# Side-chain replacements in a minibinder against YunG

The target was YunG, a Bacillus protein, possibly represented here by a single domain.

Target sequence: MDNVKKKQIYDMLIKSWSIETSLKWTSENPAKGQCGVTALVVQEIYGGKIKKMKVGEVWHFYNFIGGQRVDFTETQFNEKLKYMGVESNREEAFADTAEKQYGILKEKITKELKLSFDS

Starting binder, 75 residues: QSSGISAAELYRRLRRHRPFVKKRFGIDPDLVKPNELRAAYEAFQAAGGSAPDADALSKPDFSIFLDLLLDVRAQ

Co-folded model of the target and the binder:
Amino acid sequence: MDNVKKKQIYDMLIKSWSIETSLKWTSENPAKGQCGVTALVVQEIYGGKIKKMKVGEVWHFYNFIGGQRVDFTETQFNEKLKYMGVESNREEAFADTAEKQYGILKEKITKELKLSFDS
Amino acid sequence: QSSGISAAELYRRLRRHRPFVKKRFGIDPDLVKPNELRAAYEAFQAAGGSAPDADALSKPDFSIFLDLLLDVRAQ
């Protein structure tokens, strides 16, 4: 996935992330608490693997697509991550994800993709 | 000790009693994570000893579980 595509996806995520997709959402940190829902939706659309790593005391989920690390929610962190990730899967990501938040993000991103394609 | 309750069954019990759960405890079942449910149920079992199931209509047992769920979600 090239940098132009990553930017396009990130712009759609920024428009879609809200308090409805994470209870920790703010306008100053819209990616906060979005890692599980985002990793799931991105993998569903673009394929690849889900990976996880510990950040403090919590698991951080992200994508691994075409041999490349893809972490759209890394912007929630104030410091650069040292990626020491291990394999994960949809089951583990869902266990750390509220079903309603996942459903809302999936619906919003699907709508954004349709608008992007039609424009 | 009897067998445990599945996460799916715990969600079903929360959703079946949604007005009580939302009004008394401020919990939206659709915003609860499976890992939070599991942690609350494990704490419930530890606190109640050999009480494997919460009677969804029994206020004492169900209310104890919901208090533990609030504690887990506040962490």

The starting site lay along target residues Ala95 to Gln101, a stretch of helix and loop with both acidic and basic side chains. Binder residues 28 to 35 ran across it, and binder Arg15 reached it from the first helix. All structures and binding effects here were computed, and only experiments could confirm them.

Each variant was compared with the parent sequence, meaning the best design up to that point.

## Serine in place of Lys33

Predicted engagement of the target waned with serine in place of Lys33. This binder loop lysine had rested against target Asp96 and Thr97. The variant had no reliable pose, so the cause was unclear, and the lysine stayed.

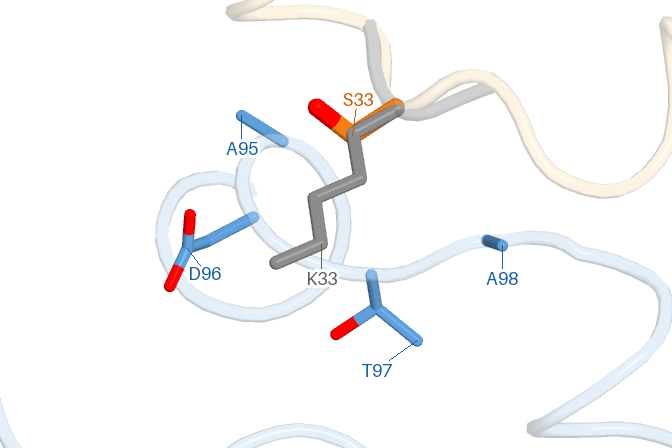
Serine in place of Lys33, overlaid on the parent pose near target Asp96 and Thr97, with the old side chain gray, the new one orange and target residues blue. In every panel, a dashed line is a polar contact in that particular model; the description keeps to bonds found in a majority of the models.

## Glutamine in place of Leu31

With glutamine in place of Leu31, predicted binding went down. The binder's loop leucine had packed against target Lys100 and Gln101. The variant could not be placed confidently, but a polar amide may have suited that spot less than a hydrocarbon. Leucine was retained.

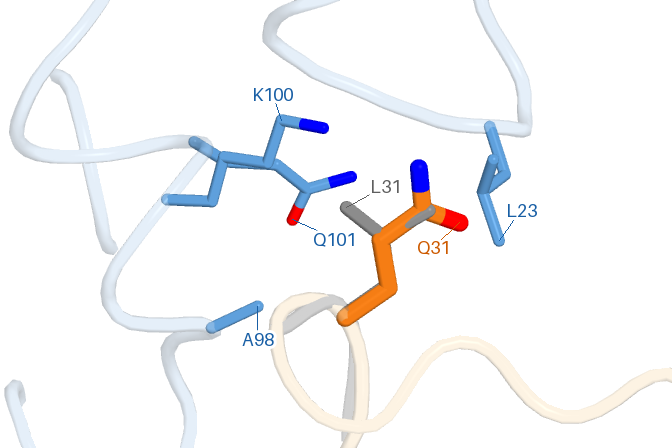
Glutamine in place of Leu31, overlaid on the parent pose near target Leu23, Lys100 and Gln101.

## Tyrosine in place of Gln75

Introduced at the binder's C-terminus, tyrosine in place of Gln75 improved predicted binding. Glutamine had made no lasting contact, whereas the tyrosine's backbone hydrogen-bonded to target Lys24. Binder Leu31 lost contact with target Gln101. A backbone bond did not explain why the ring helped. This variant became the parent sequence.

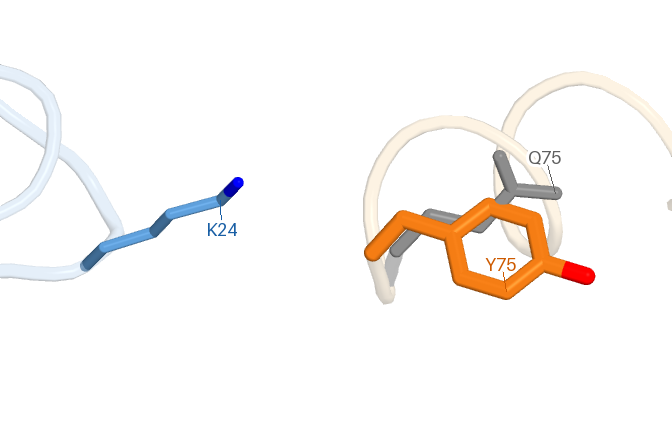
Tyrosine in place of Gln75 near target Lys24, with the earlier binder overlaid on the new pose.

## Asparagine in place of Lys33, tyrosine in place of Pro34

Asparagine in place of Lys33 with tyrosine in place of Pro34 gave a probably much worse binder, by prediction. The lysine had hydrogen-bonded to the backbone of target Gly33 and packed on target Asp96, Thr97 and Ala98. The proline, opening the binder's second helix, had met target Ala95. No dependable pose emerged, neither replacement could be blamed alone, and both were dropped.

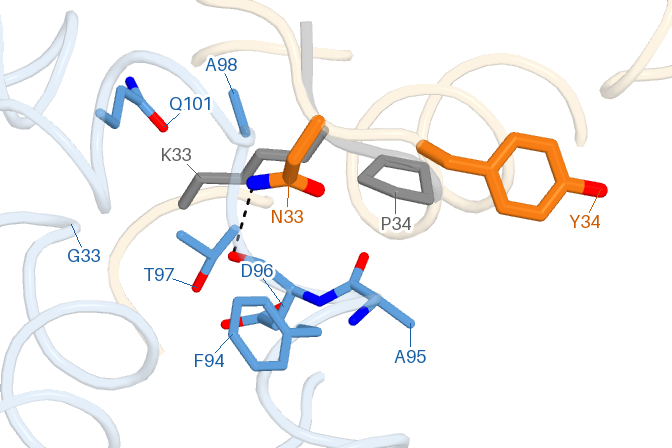
Asparagine in place of Lys33 and tyrosine in place of Pro34, near target Gly33 and Phe94 through Ala98.

## Asparagine in place of Val32, serine in place of Pro34

In terms of predicted binding, asparagine in place of Val32 with serine in place of Pro34 was a large step backward. The binder's valine had only grazed target Ala98, while its proline lay against target Ala95. Losing nonpolar surface or proline's rigidity might have mattered, but the pose was uncertain. Neither was kept.

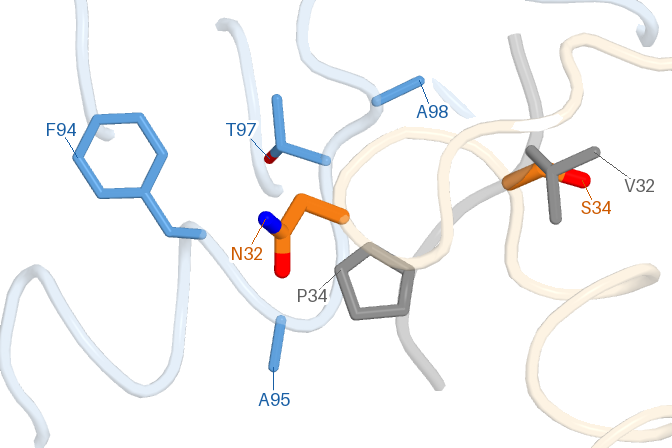
Asparagine in place of Val32 and serine in place of Pro34, overlaid on the parent pose near target Ala95 and Ala98.

## Asparagine in place of Asp28, tryptophan in place of Tyr75

Modelled engagement waned sharply with asparagine in place of Asp28 and tryptophan in place of Tyr75. The binder's aspartate had formed a salt bridge with target Lys100, and its terminal backbone had bonded to target Lys24. Lost charge or added bulk could have been responsible, and no trustworthy pose distinguished them. Both were discarded.

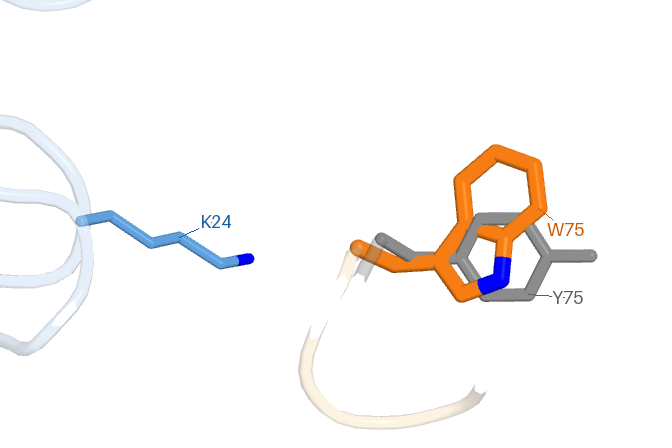
Tryptophan in place of Tyr75, overlaid on the parent pose near target Lys24.

## Asparagine in place of Asp30

When asparagine was put in place of Asp30, predicted binding fell. This binder loop aspartate had packed on target Lys100 and shared a backbone-to-backbone hydrogen bond with it. The variant's pose was unresolved, but the two residues' similar shapes suggested that negative charge mattered beside the lysine. Aspartate stayed.

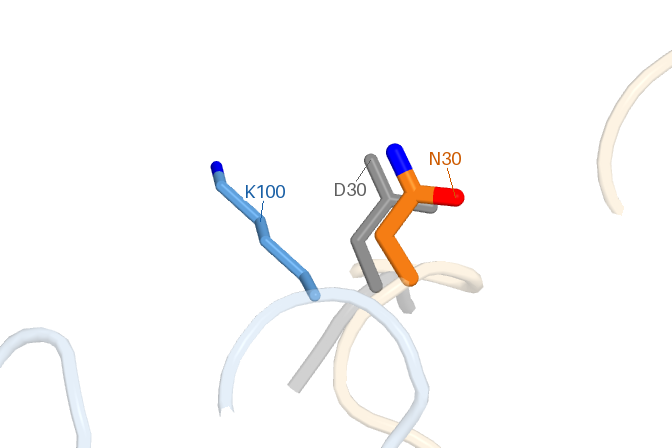
Asparagine in place of Asp30 beside target Lys100.

## Serine in place of Lys33, with Tyr75 present

Introduced into the Tyr75 parent, serine in place of Lys33 greatly improved predicted binding. Serine kept the packing on target Asp96 and Thr97, gave up target Gly33 and Ala98, and the pose shifted. Binder Leu31 gained target Glu20 and Gln101, and binder Asn35 traded a hydrogen bond to target Ala95's backbone for one to target Asp96. Binder Tyr75 lost its bond to target Lys24.

The same replacement had fared worse alongside Gln75, so the smaller side chain seemingly helped only in combination with the new terminus. It was carried forward.

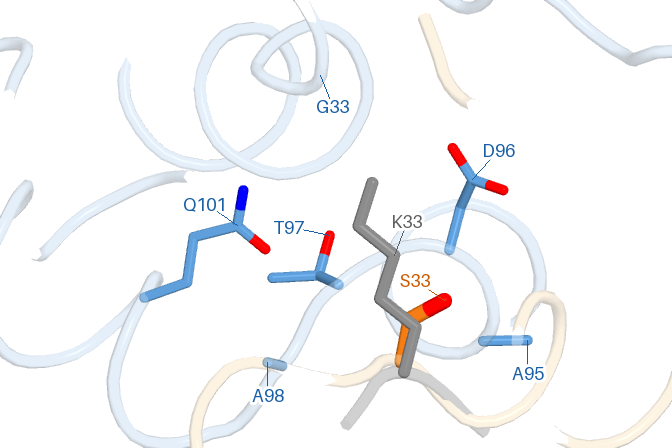
Serine in place of Lys33 near target Gly33, Asp96, Thr97 and Ala98.

## Leucine in place of Tyr11, asparagine in place of Leu70

Leucine in place of Tyr11 with asparagine in place of Leu70 was computed to be probably a better binder. Position 11, in the binder's first helix, made no persistent target contact either way. Position 70, in the third, went from a backbone hydrogen bond with target Lys24 to a glancing touch. Binder Arg15 regained a salt bridge with target Glu99, and binder Leu31 reached target Thr21. The benefit appeared indirect and could not be assigned to either replacement. Both entered the parent sequence.

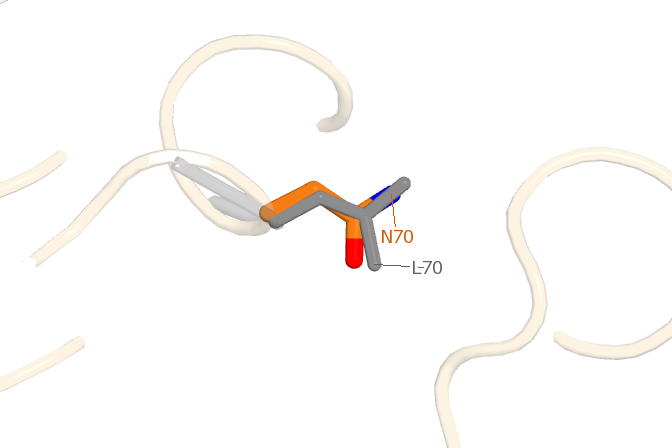
Asparagine in place of Leu70, with no target residue near enough to draw.

## Asparagine in place of Pro34

For predicted binding, asparagine in place of Pro34 was a step back from the parent sequence. Packing on target Ala95 gave way to a backbone-to-backbone hydrogen bond with it, and binder Asn70's backbone bonded to target Lys24. These bonds apparently did not make up for the proline's packing or its rigidity at the helix start. Proline remained.

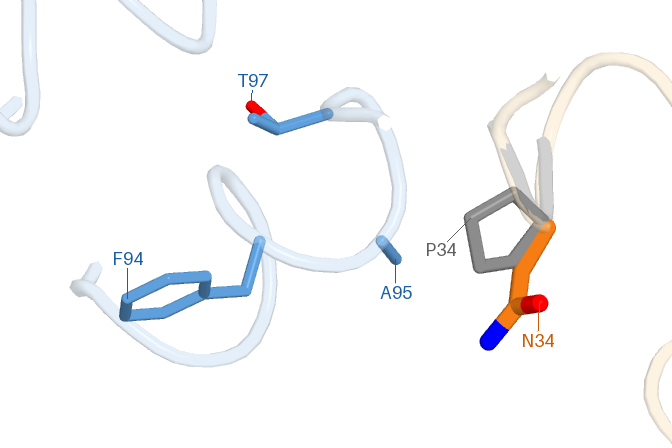
Asparagine in place of Pro34 near target Phe94, Ala95 and Thr97.

## Tyrosine in place of Asp30

Computed engagement fell steeply with tyrosine in place of Asp30. The ring still packed on target Lys100, but the backbone bond disappeared, and binder Arg18 came near that like-charged lysine. The binder's Arg15 salt bridge and Leu31's contact with target Thr21 were lost, although binder Asn70 bonded to target Lys24. A small acid again seemed the better fit and was retained.

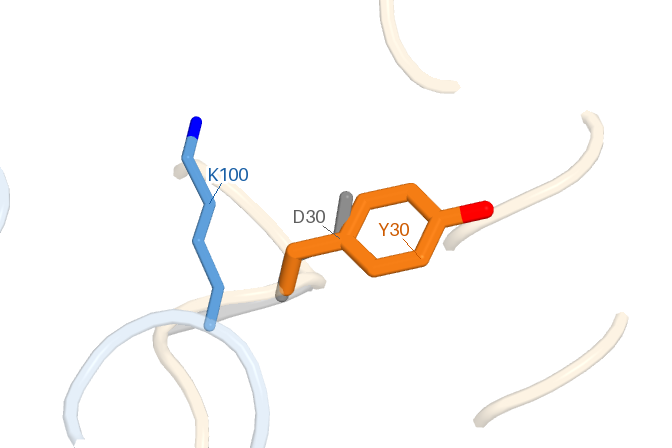
Tyrosine in place of Asp30 beside target Lys100.

## Isoleucine in place of Arg15

With isoleucine in place of Arg15, predicted binding dropped sharply. The arginine had reached from the binder's first helix to pair with target Glu99, which a short, uncharged side chain could not do. That plausibly explained the loss, though no firm pose was obtained. Arginine was kept.

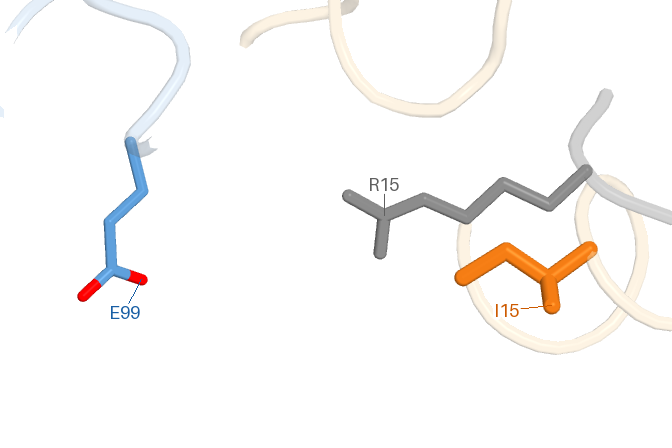
Isoleucine in place of Arg15 near target Glu99.

## Alanine in place of Ile27, arginine in place of Asn35

Introduced together, alanine in place of Ile27 and arginine in place of Asn35 were a setback for predicted binding. The loop alanine packed on target Leu23, which isoleucine had only brushed. Arginine turned the hydrogen bond with target Asp96 into a salt bridge and kept the backbone bond to target Ala95, but no longer packed on that alanine.

Binder Phe25 and Asn70 gained contacts with target Leu23 and Lys24, respectively. However, the binder lost Arg15's salt bridge, Asp30's backbone bond and Leu31's contact with target Thr21. These losses may have outweighed the gains, and the pair was dropped.

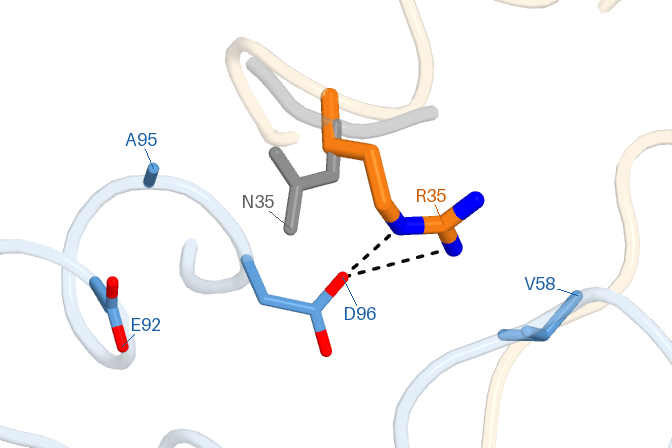
Arginine in place of Asn35 near target Glu92, Ala95 and Asp96.

## Aspartate in place of Ala74

The variant with aspartate in place of Ala74 was predicted to be probably a far worse binder. Alanine, in the binder's tail, had packed on target Lys24. Aspartate held no contact despite its complementary charge. The pose moved, and binder Leu31 left target Glu20, Thr21 and Leu23. A small nonpolar group seemed preferable, and alanine stayed.

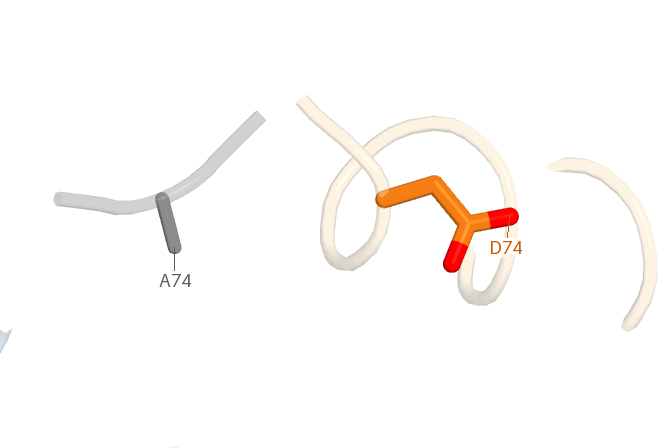
Aspartate in place of Ala74, with the earlier binder overlaid on the new pose and no target residue near enough to draw.

## Arginine in place of Gly26, asparagine in place of Asp30

In modelled binding, arginine in place of Gly26 with asparagine in place of Asp30 fell far behind the parent sequence. The binder's loop glycine had skimmed target Leu23, whereas arginine found no stable partner. Asparagine packed on target Lys100 without the backbone bond, and binder Leu31 lost target Thr21. This fitted the earlier results at position 30, though arginine's share was unknown. Neither was adopted.

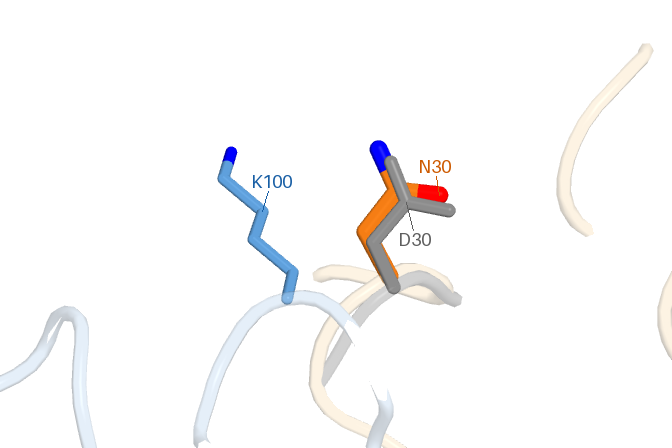
Asparagine in place of Asp30 beside target Lys100.

## Methionine in place of Arg73

Predicted engagement waned greatly with methionine in place of Arg73. The binder's tail arginine had lightly touched target Lys24 and Val58, and methionine similarly grazed target Leu23 and Lys24. Binder Leu31 lost target Glu20, Thr21 and Gln101, while binder Asp30 approached the like-charged target Glu99. The faint local contacts did not explain so large an effect. Arginine was retained.

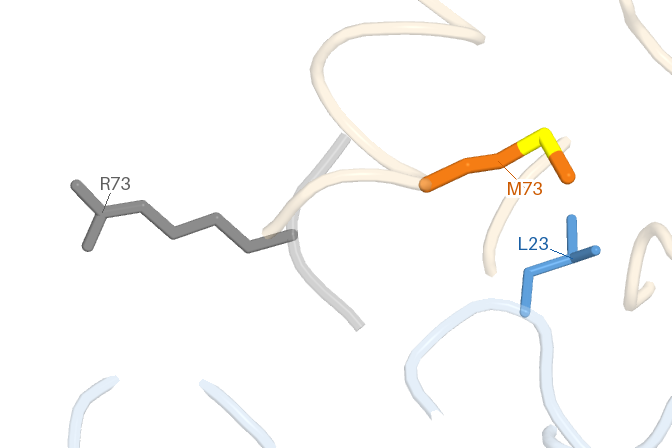
Methionine in place of Arg73 near target Leu23, with the earlier binder overlaid on the new pose.

## What the predictions favored against YunG

The best design carried Leu11, Ser33, Asn70 and Tyr75. Its interface was confidently modelled, and its predicted binding far exceeded that of the start.

Final sequence: QSSGISAAELLRRLRRHRPFVKKRFGIDPDLVSPNELRAAYEAFQAAGGSAPDADALSKPDFSIFLDLLNDVRAY

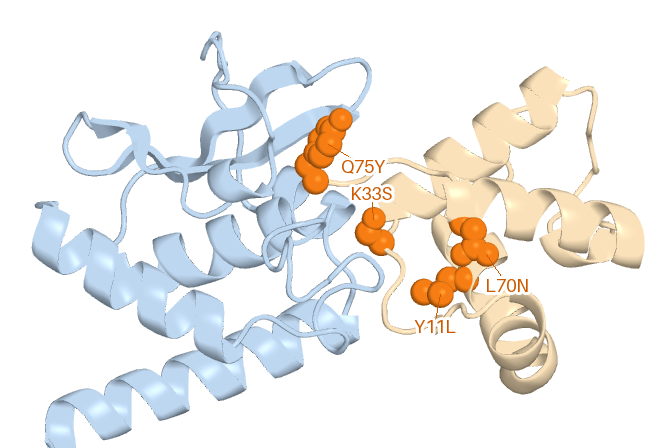
The final complex, with the target pale blue, the binder pale orange and side chains that differ from the start as orange spheres.

The predictions favored complementary charges: binder Arg15 opposite target Glu99, and binder Asp28 and Asp30 beside target Lys100. Binder Leu31 supplied nonpolar packing across target Glu20, Thr21, Leu23, Lys100 and Gln101. Compact side chains suited target Ala95 through Thr97, namely the binder's rigid Pro34, hydrogen-bonding Asn35 and, once Tyr75 was present, Ser33.

The binder's tail provided another anchor. Val72's backbone and the small Ala74 met target Lys24. In the final model, aromatic Tyr75 packed on target Val55, Val58, Gln76 and Phe77, while its backbone bonded to target Gly33, Gln34, Cys35 and Gln76.

The predictions argued against removing the charge at binder positions 15, 30 or 73, making position 31 polar, replacing Pro34 or putting an acid at position 74. They also disfavored variants that gained a new bond while loosening the established contacts of binder Arg15, Asp30 and Leu31.